# Side-chain replacements in a minibinder against a Spirosoma DjlA domain protein

Target sequence: MAVQDLYMGLGALAYAVAKADGQLHSAESRAIRELLEAEPFGDVARCAFTLKEFHNDSPEEAYQFALRYFEANKRFLDRQRKFHFLRIAHTIADSHNDISDCERALLDRLKADLETL

Starting binder sequence: SISFEEIEEKLHKALDRLLDKIIKKAKEEEEEEEASEEDNEEFKKNFKSQLEKIIEKQKKNGNKEALIQLLKELESA

The predicted pose of the binder on its target:
Amino acid sequence: MAVQDLYMGLGALAYAVAKADGQLHSAESRAIRELLEAEPFGDVARCAFTLKEFHNDSPEEAYQFALRYFEANKRFLDRQRKFHFLRIAHTIADSHNDISDCERALLDRLKADLETL
Amino acid sequence: SISFEEIEEKLHKALDRLLDKIIKKAKEEEEEEEASEEDNEEFKKNFKSQLEKIIEKQKKNGNKEALIQLLKELESA
Repeated sequence: MAVQDLYMGLGALAYAVAKADGQLHSAESRAIRELLEAEPFGDVARCAFTLKEFHNDSPEEAYQFALRYFEANKRFLDRQRKFHFLRIAHTIADSHNDISDCERALLDRLKADLETL
Repeated sequence: SISFEEIEEKLHKALDRLLDKIIKKAKEEEEEEEASEEDNEEFKKNFKSQLEKIIEKQKKNGNKEALIQLLKELESA
């Protein structure tokens, strides 16, 4: 596997967080794609996010997709990248107002899952 | 006016162009262990499979607009 596959996971994760409360509006989607584009493999992450959006995956399906790619490529997922990916997920969750209960639960879960990799 | 067949062809071309660009950029930036040719083919296959599922779903629903929007997103990348 390759380091760009981590960013396929990041794109799916971003979608899972954004979709966690049940709706993902076009203005939010644009903002998230711009956020992802700033990453080293932002084109990969943006593409992965876009395809999940247009397929309309459930948050859980996208989250499991992300974890599979993180696990398969964990030799490239060091502590710094784990922290950075978690920060990106928090930024997405904060994009509107208060973090919802669904988003908070997902972020807590993400932190635990990344720590066990 | 634009047919589903034409949109599908444009979508496949847009994704192929994007994936080739991504892989070329990754080869030029050898900061970490570089992907093998088989890794790159699996990477492209995954994205192509996802696109095919989207196309199939939207054709079944008659939703040409969704595919046009996806094409705009892929071409802007």

The target was a co-chaperone DjlA N-terminal domain-containing protein from Spirosoma, and the binder was a helical miniprotein of 77 residues. The largely helical site on the target had a nonpolar centre of Met8, Val44, Cys47, Ala48 and Leu51. Met1, Ala2 and Gln4 lay toward one end, and Arg33, Arg46, Thr50, Phe54 and His55 toward the other. The binder laid its second helix across this surface, flanked by its first and third helices.

All structures and binding outcomes described here were computed, not measured. Each candidate was built from and compared with the baseline, meaning the best design up to that point, initially the starting binder.

## L18W, Q50M and L70W

Evaluation of L18W, Q50M and L70W placed the candidate far below the baseline in predicted binding. The binder's Leu18, Gln50 and Leu70 had rested against target Cys47, Leu51 and Phe54, respectively. The variant could not be positioned reliably, so its contacts were unknown. Two bulky tryptophans may have crowded the interface, although no replacement could be blamed individually.

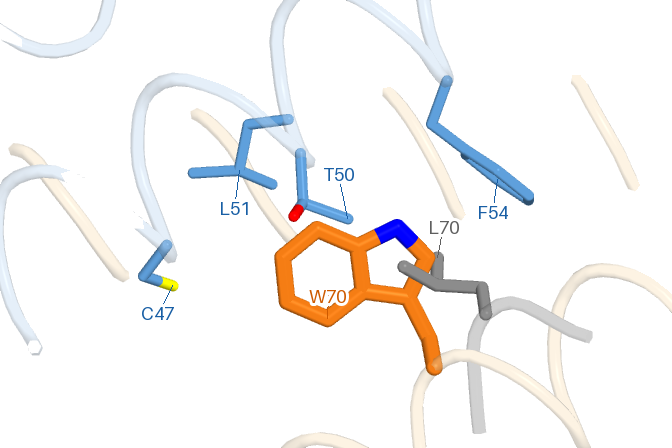
L70W near target Cys47, Thr50, Leu51 and Phe54, with the old side chain in gray, the new one in orange and target residues in blue. These views use one predicted model apiece and draw its polar contacts as dashes; the description keeps to bonds found in a majority of the models.

## E33D, N46D and L74M

With E33D, N46D and L74M, predicted binding fell sharply. The binder's Asp46 kept the hydrogen bond that Asn46 had made to target Tyr69 but lost the packing on Met8. Neither of the other replacements made a lasting target contact, while the first helix gained contacts with target Pro40 and Phe41. A charge beside the nonpolar centre may have been costly, but it was not tested separately.

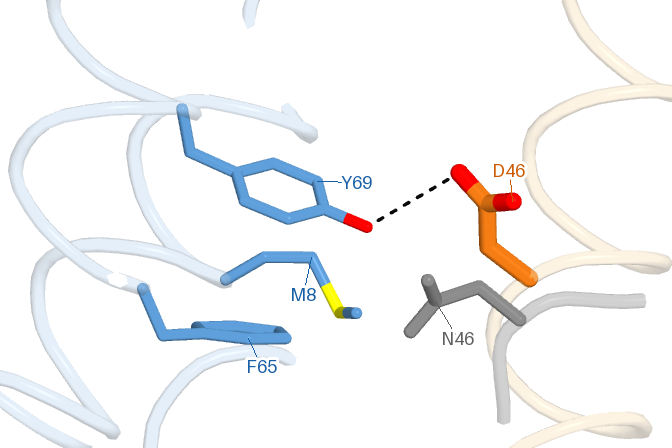
N46D beside target Met8, Phe65 and Tyr69.

## F43E, Q50N and L70I

The variant carrying F43E, Q50N and L70I may well bind much less tightly than the baseline, according to the prediction. The binder's Phe43 had packed against target Gln4, Met8 and Val44, and the variant had no dependable placement. Burying a carboxylate there would be expensive, though the shorter Asn50 or the β-branched Ile70 of the binder could also have contributed.

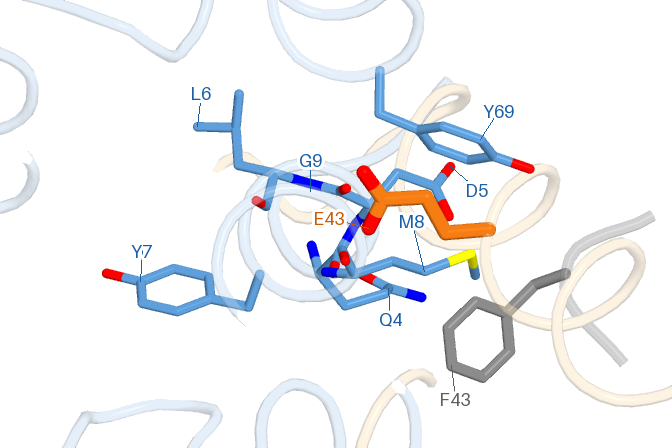
F43E near target Gln4, Asp5, Met8 and Tyr69, with the variant superimposed on the earlier design's pose.

## F43Y, Q50E and S76D

Together, F43Y, Q50E and S76D left the binder with much weaker predicted binding. No trustworthy complex emerged. The replacements added a hydroxyl to a ring that had packed on target Met8 and Val44, a charge beside target Leu51, and another charge where the binder had only grazed target Arg46. The first two may have brought polar groups into poorly solvated surroundings.

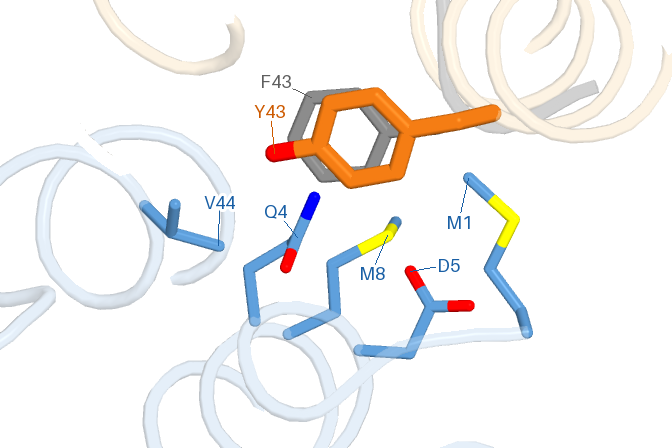
F43Y among target Met1, Gln4, Asp5, Met8 and Val44.

## D39L

The D39L variant was predicted to bind far less strongly. The binder's Leu39 packed on target Met1, as Asp39 had, and its Phe43 also reached that residue. These contacts did not explain the loss. One possibility is that a polar side chain better suited the surroundings of the target's N-terminus.

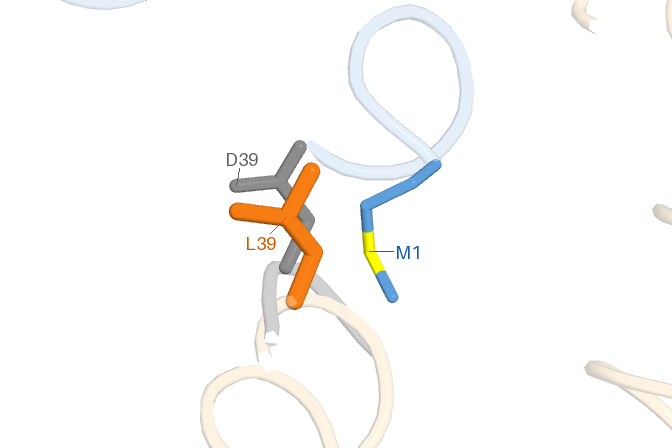
D39L beside target Met1.

## D39E

The calculation placed D39E below the baseline. Glutamate preserved the negative charge and the packing on target Met1, and it added a hydrogen bond to that residue's backbone. The binder's Lys25 also formed a salt bridge with target Asp43. The contacts looked favorable and offered no explanation for the decline.

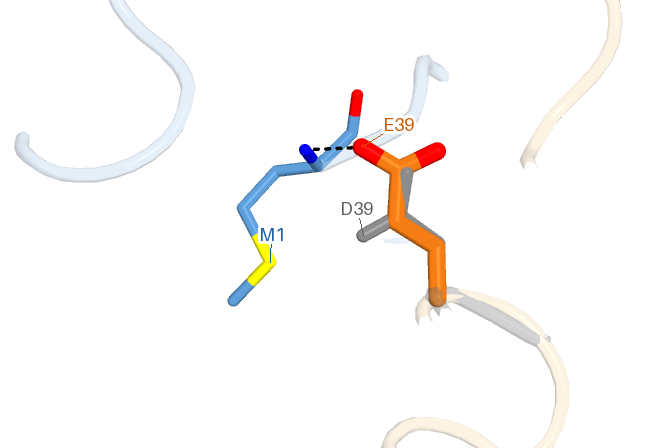
D39E beside target Met1.

## L70M

Predicted binding dropped steeply with L70M. The binder's Met70 lay against target Phe54 just as Leu70 had, so no lost contact accounted for the result. Both side chains are nonpolar, which suggested that the particular shape of leucine mattered, either against the aromatic ring or within the binder's own helical packing.

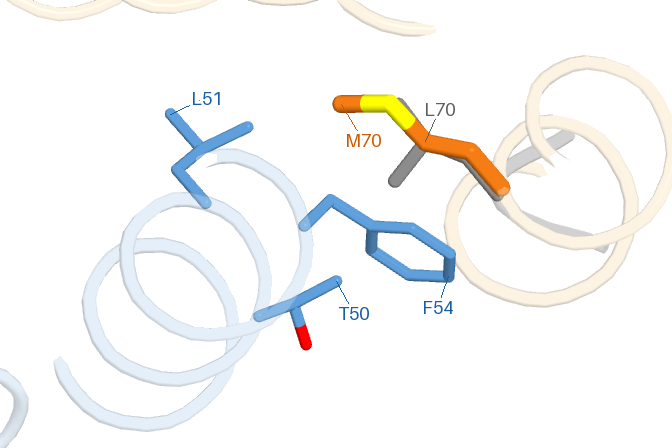
L70M near target Thr50, Leu51 and Phe54.

## E42D, Q50R and S76M

In the model, the combination of E42D, Q50R and S76M may well bind far more weakly than the baseline. Its position on the target remained unresolved. Of the original binder residues, only Gln50 had been firmly engaged, packing on target Leu51. Arginine there may have been too long or been repelled by target Lys52, but its effect could not be separated from the others.

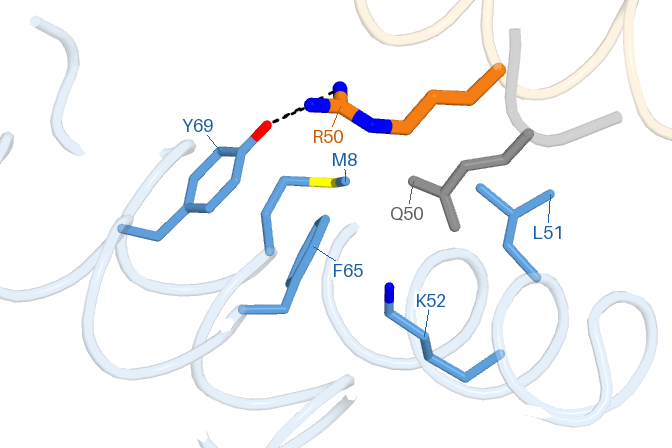
Q50R near target Met8, Leu51, Lys52, Phe65 and Tyr69.

## A35E, A66V and S76V

A35E, A66V and S76V probably left the binder holding the target less tightly, as modelled. In place of the marginal contacts of two alanines, the binder's Glu35 formed a hydrogen bond with target Gln4 and its Val66 packed on target Phe54. Its Val76 gave up the serine's faint contact with target Arg46. Valine's low helix propensity may have outweighed the new interactions.

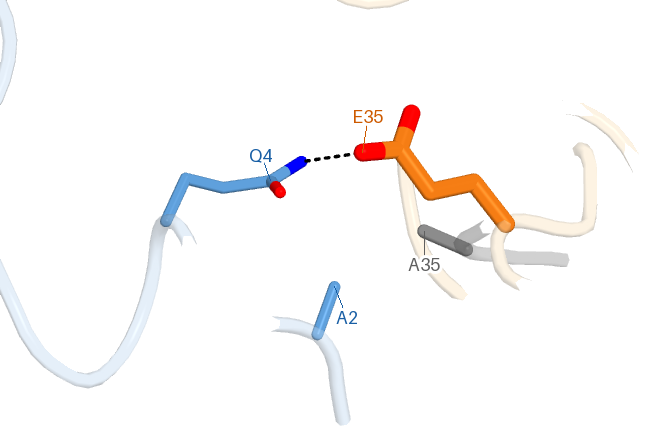
A35E beside target Ala2 and Gln4.

## F47W

The F47W variant was expected to bind much less strongly. The binder's Phe47 had occupied the centre of the site, enclosed by target Met8, Val44, Cys47, Ala48 and Leu51. With tryptophan, no reliable binding arrangement was found. The larger indole probably did not fit a hollow that the phenyl ring already filled.

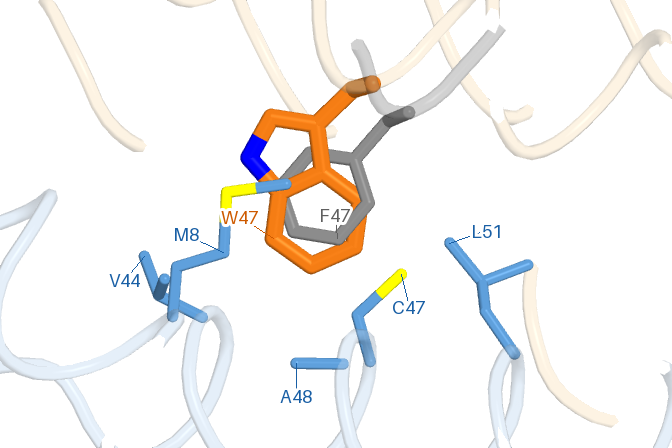
F47W among target Met8, Val44, Cys47, Ala48 and Leu51.

## K25V, F43M and L70R

Prediction put the candidate with K25V, F43M and L70R far beneath the baseline. It had no convincing orientation on the target. The replacements removed a binder lysine near target Asp43, exchanged the ring on target Met8 and Val44 for a flexible chain, and substituted a charged residue for the leucine on target Phe54. Given the result of L70M, the last was a plausible cause.

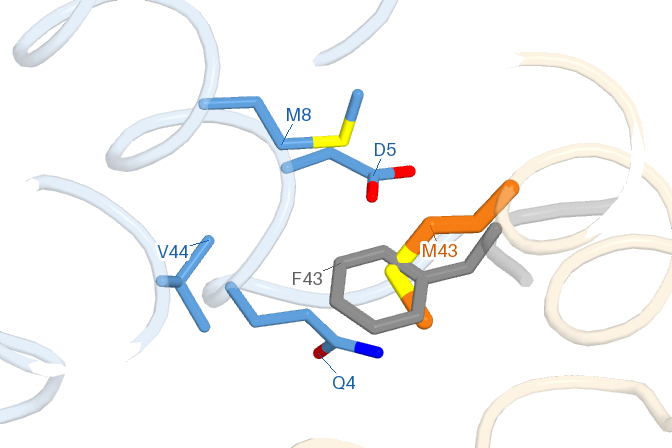
F43M near target Gln4, Asp5, Met8 and Val44.

## F43M

With F43M alone, predicted binding rose. The binder's Met43 kept the packing on target Gln4 and Met8 but not on Val44, and its Asp39 gained contact with target Ala2. A slimmer, flexible nonpolar chain may have let this end of the helix settle more comfortably. The result also pointed to K25V, L70R or both as the source of the preceding loss. F43M was carried forward into the baseline.

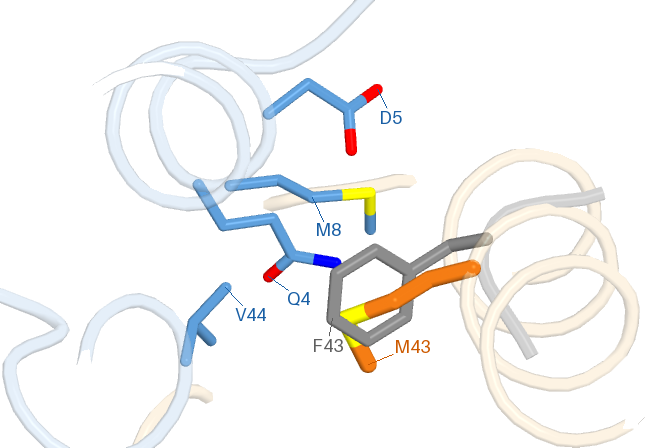
F43M among target Gln4, Asp5, Met8 and Val44.

## M43E, N46L and E73Q

The variant with M43E, N46L and E73Q may well bind much less tightly than the new baseline, judging by the computation. It could not be placed with confidence. The binder's Glu43 introduced charge where methionine had packed on target Met8, and its Leu46 could not hydrogen-bond to target Tyr69. Its neutral Gln73 could not reproduce the salt bridges Glu73 had made with target Arg33 and Arg46. Any of these could have contributed.

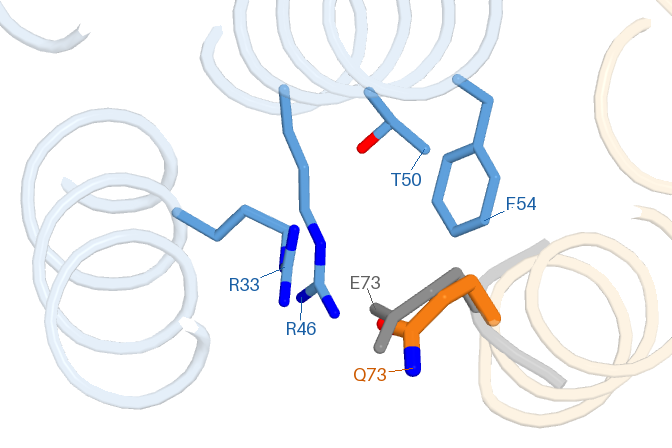
E73Q near target Arg33, Arg46, Thr50 and Phe54, with the variant superimposed on the earlier design's pose.

## I54V, A66K and A77Q

I54V, A66K and A77Q left the binder with tighter predicted binding. The binder's smaller Val54 stayed on target Phe54 and His55 but no longer reached Leu51. Where alanines had only skimmed the surface, its Lys66 packed on target Phe54, while its Gln77 packed on target Arg46 and formed a hydrogen bond with Thr50.

Neighboring binder residues adjusted as well. Lys57 packed on target His55, and Gln58 formed a hydrogen bond to the backbone of target Phe54. Glu73 lay against target Arg33 but lost Arg46 and Phe54, and Met43 lost its contact with target Met8. The gain may have come from fuller coverage around target Phe54, though no single replacement could be credited. All three joined F43M in the baseline.

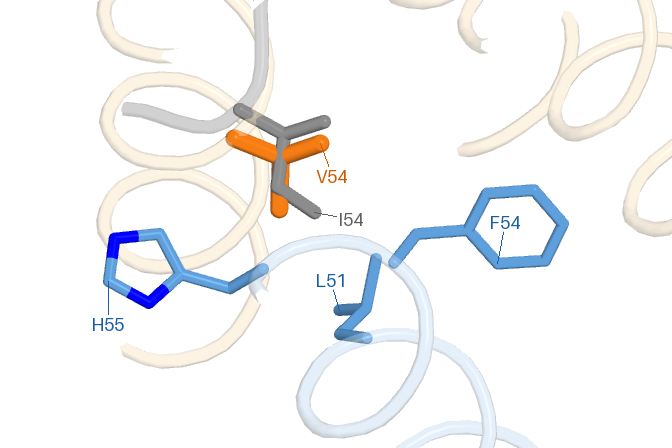
I54V beside target Leu51, Phe54 and His55.

## D39E, K53S and N63D

The variant combining D39E, K53S and N63D was predicted to bind about as strongly as the baseline. The binder's Glu39 retained the aspartate's contacts with the target's Met1 backbone and Ala2, and added packing on Met1. Its Ser53 formed a hydrogen bond with target His55, which the lysine had only brushed, while position 63 remained unengaged. Binder Glu33 also reached target Val3 and Arg81. These additions brought no net benefit, and the replacements were not retained.

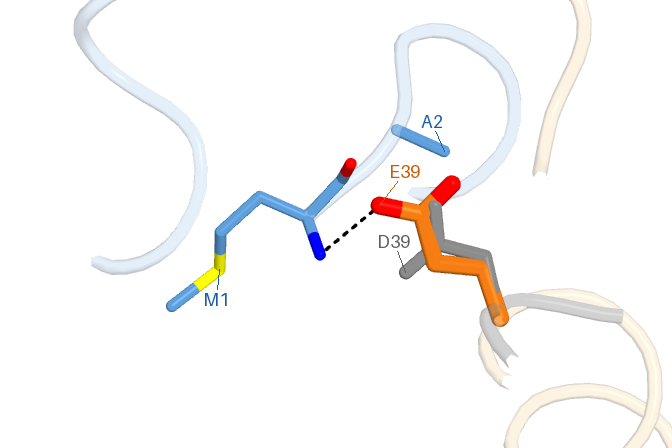
D39E beside target Met1 and Ala2.

## F47I

F47I came out below the baseline in predicted binding. The binder's Ile47 touched only target Met8, giving up Val44, Cys47, Ala48 and Leu51. Polar contacts formed elsewhere, with target Asp43 and Lys52, but binder Glu42 also approached the like-charged target Asp5. Together with F47W, this suggested a hollow matched to phenylalanine, which isoleucine underfilled and tryptophan overfilled.

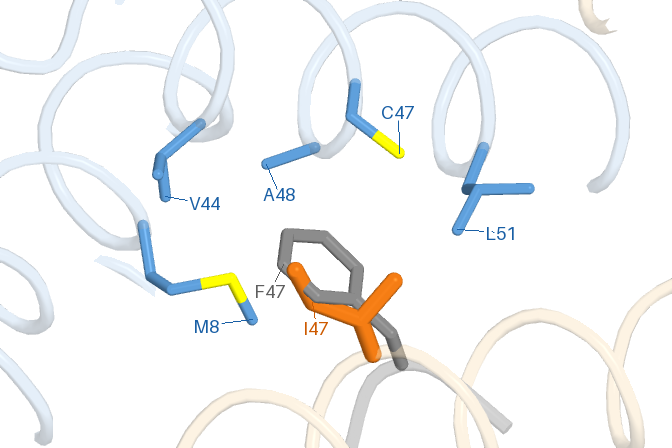
F47I among target Met8, Val44, Cys47, Ala48 and Leu51.

## M43Y

Computed binding went down markedly with M43Y. The binder's Tyr43 added target Met8 to the methionine's contacts with Gln4 and Val44. However, binder Asp39 lost its packing on target Ala2, and binder Asn40 lost its hydrogen bond to target Gln4. The rigid, hydroxyl-bearing ring may have displaced its neighbors, consistent with the earlier advantage of methionine over phenylalanine.

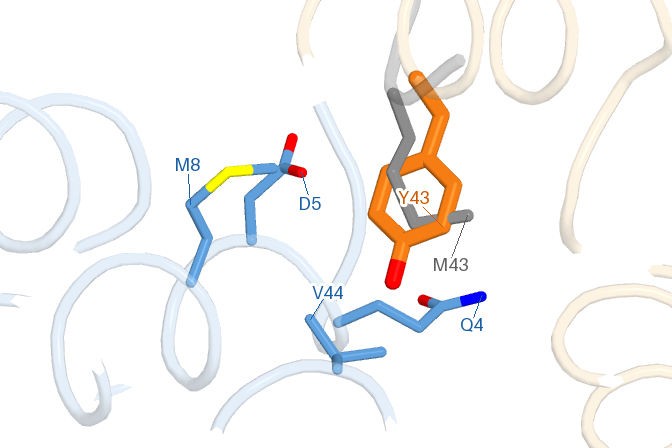
M43Y among target Gln4, Asp5, Met8 and Val44.

## Q50I, K53Y and E73K

On the model's evidence, the variant with Q50I, K53Y and E73K may well bind less tightly than the baseline. The binder's Ile50 kept the glutamine's packing on target Leu51 and Phe65, and its Tyr53 remained at the fringe of target His55. Its Lys73 gained packing on target Thr50 and Phe54 but turned the salt bridge with Arg33 into a pairing of positive charges. Binder Gln77 also lost its hydrogen bond to target Thr50. Charge reversal was the likeliest cause, although it was not isolated.

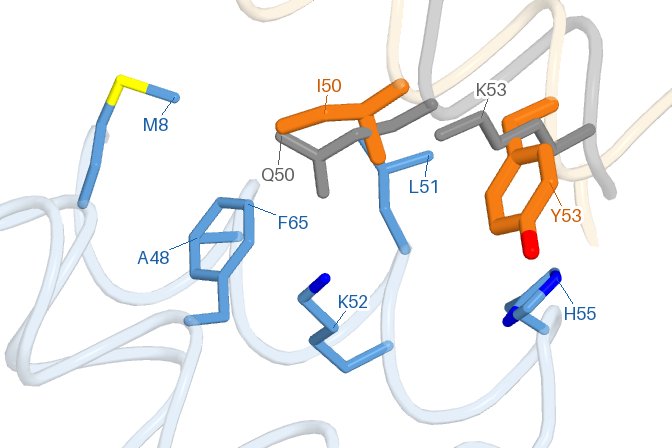
Q50I and K53Y near target Leu51, Lys52, His55 and Phe65.

## Q77M

Q77M left predicted binding essentially unchanged. The binder's Met77 still lay on target Arg46 and exchanged the hydrogen bond to Thr50 for packing, amid small shifts in contacts elsewhere. This terminal position appeared to accept a long side chain whether polar or nonpolar. Glutamine was retained.

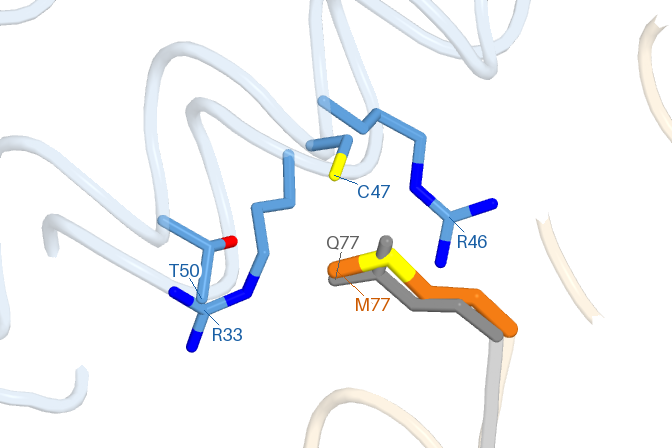
Q77M near target Arg33, Arg46, Cys47 and Thr50.

## The resulting design and the preferences of the site

The best design overall carried F43M, I54V, A66K and A77Q. It was predicted to bind far better than the starting binder, with a confidently modelled interface.

Final binder sequence: SISFEEIEEKLHKALDRLLDKIIKKAKEEEEEEEASEEDNEEMKKNFKSQLEKVIEKQKKNGNKEKLIQLLKELESQ

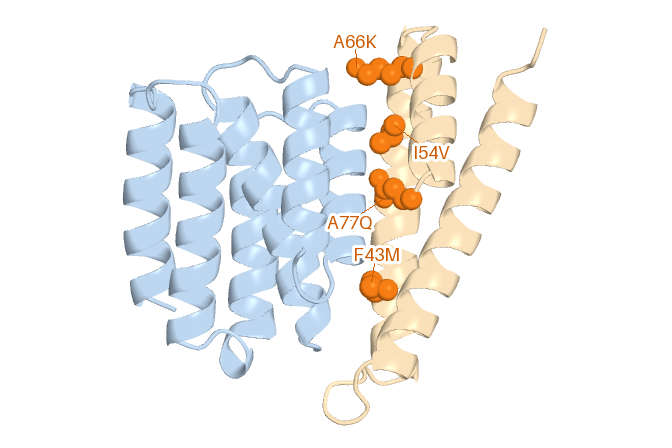
The whole final complex, with the target in pale blue, the binder in pale orange and the side chains that differ from the start as orange spheres.

The predictions favored a closely fitted nonpolar centre. Binder position 47 needed phenylalanine to span target Met8, Val44, Cys47, Ala48 and Leu51. Position 43 did best with flexible methionine, and position 70 with leucine against target Phe54. The binder's Leu18 and Ile22 bordered this centre, though neither was varied alone. Val54, Lys66 and Gln77 were favored as a group around target Phe54, His55, Arg46 and Thr50, with methionine serving equally well at position 77.

Around the centre, the predictions favored aspartate at binder position 39, by the target's N-terminus. The best design also kept Asn40 bonded to target Gln4, Asn46 bonded to target Tyr69, Gln50 on target Leu51 and Phe65, and Glu73 paired with target Arg33, although the evidence for these was indirect.

The clearest changes to avoid were tryptophan or isoleucine at binder position 47, tyrosine at 43, leucine at 39 and methionine at 70. Combined replacements also cautioned against charge at 43, 46, 50 or 70 and against a positive residue facing target Arg33. Throughout, additional peripheral contacts were an unreliable guide to predicted binding.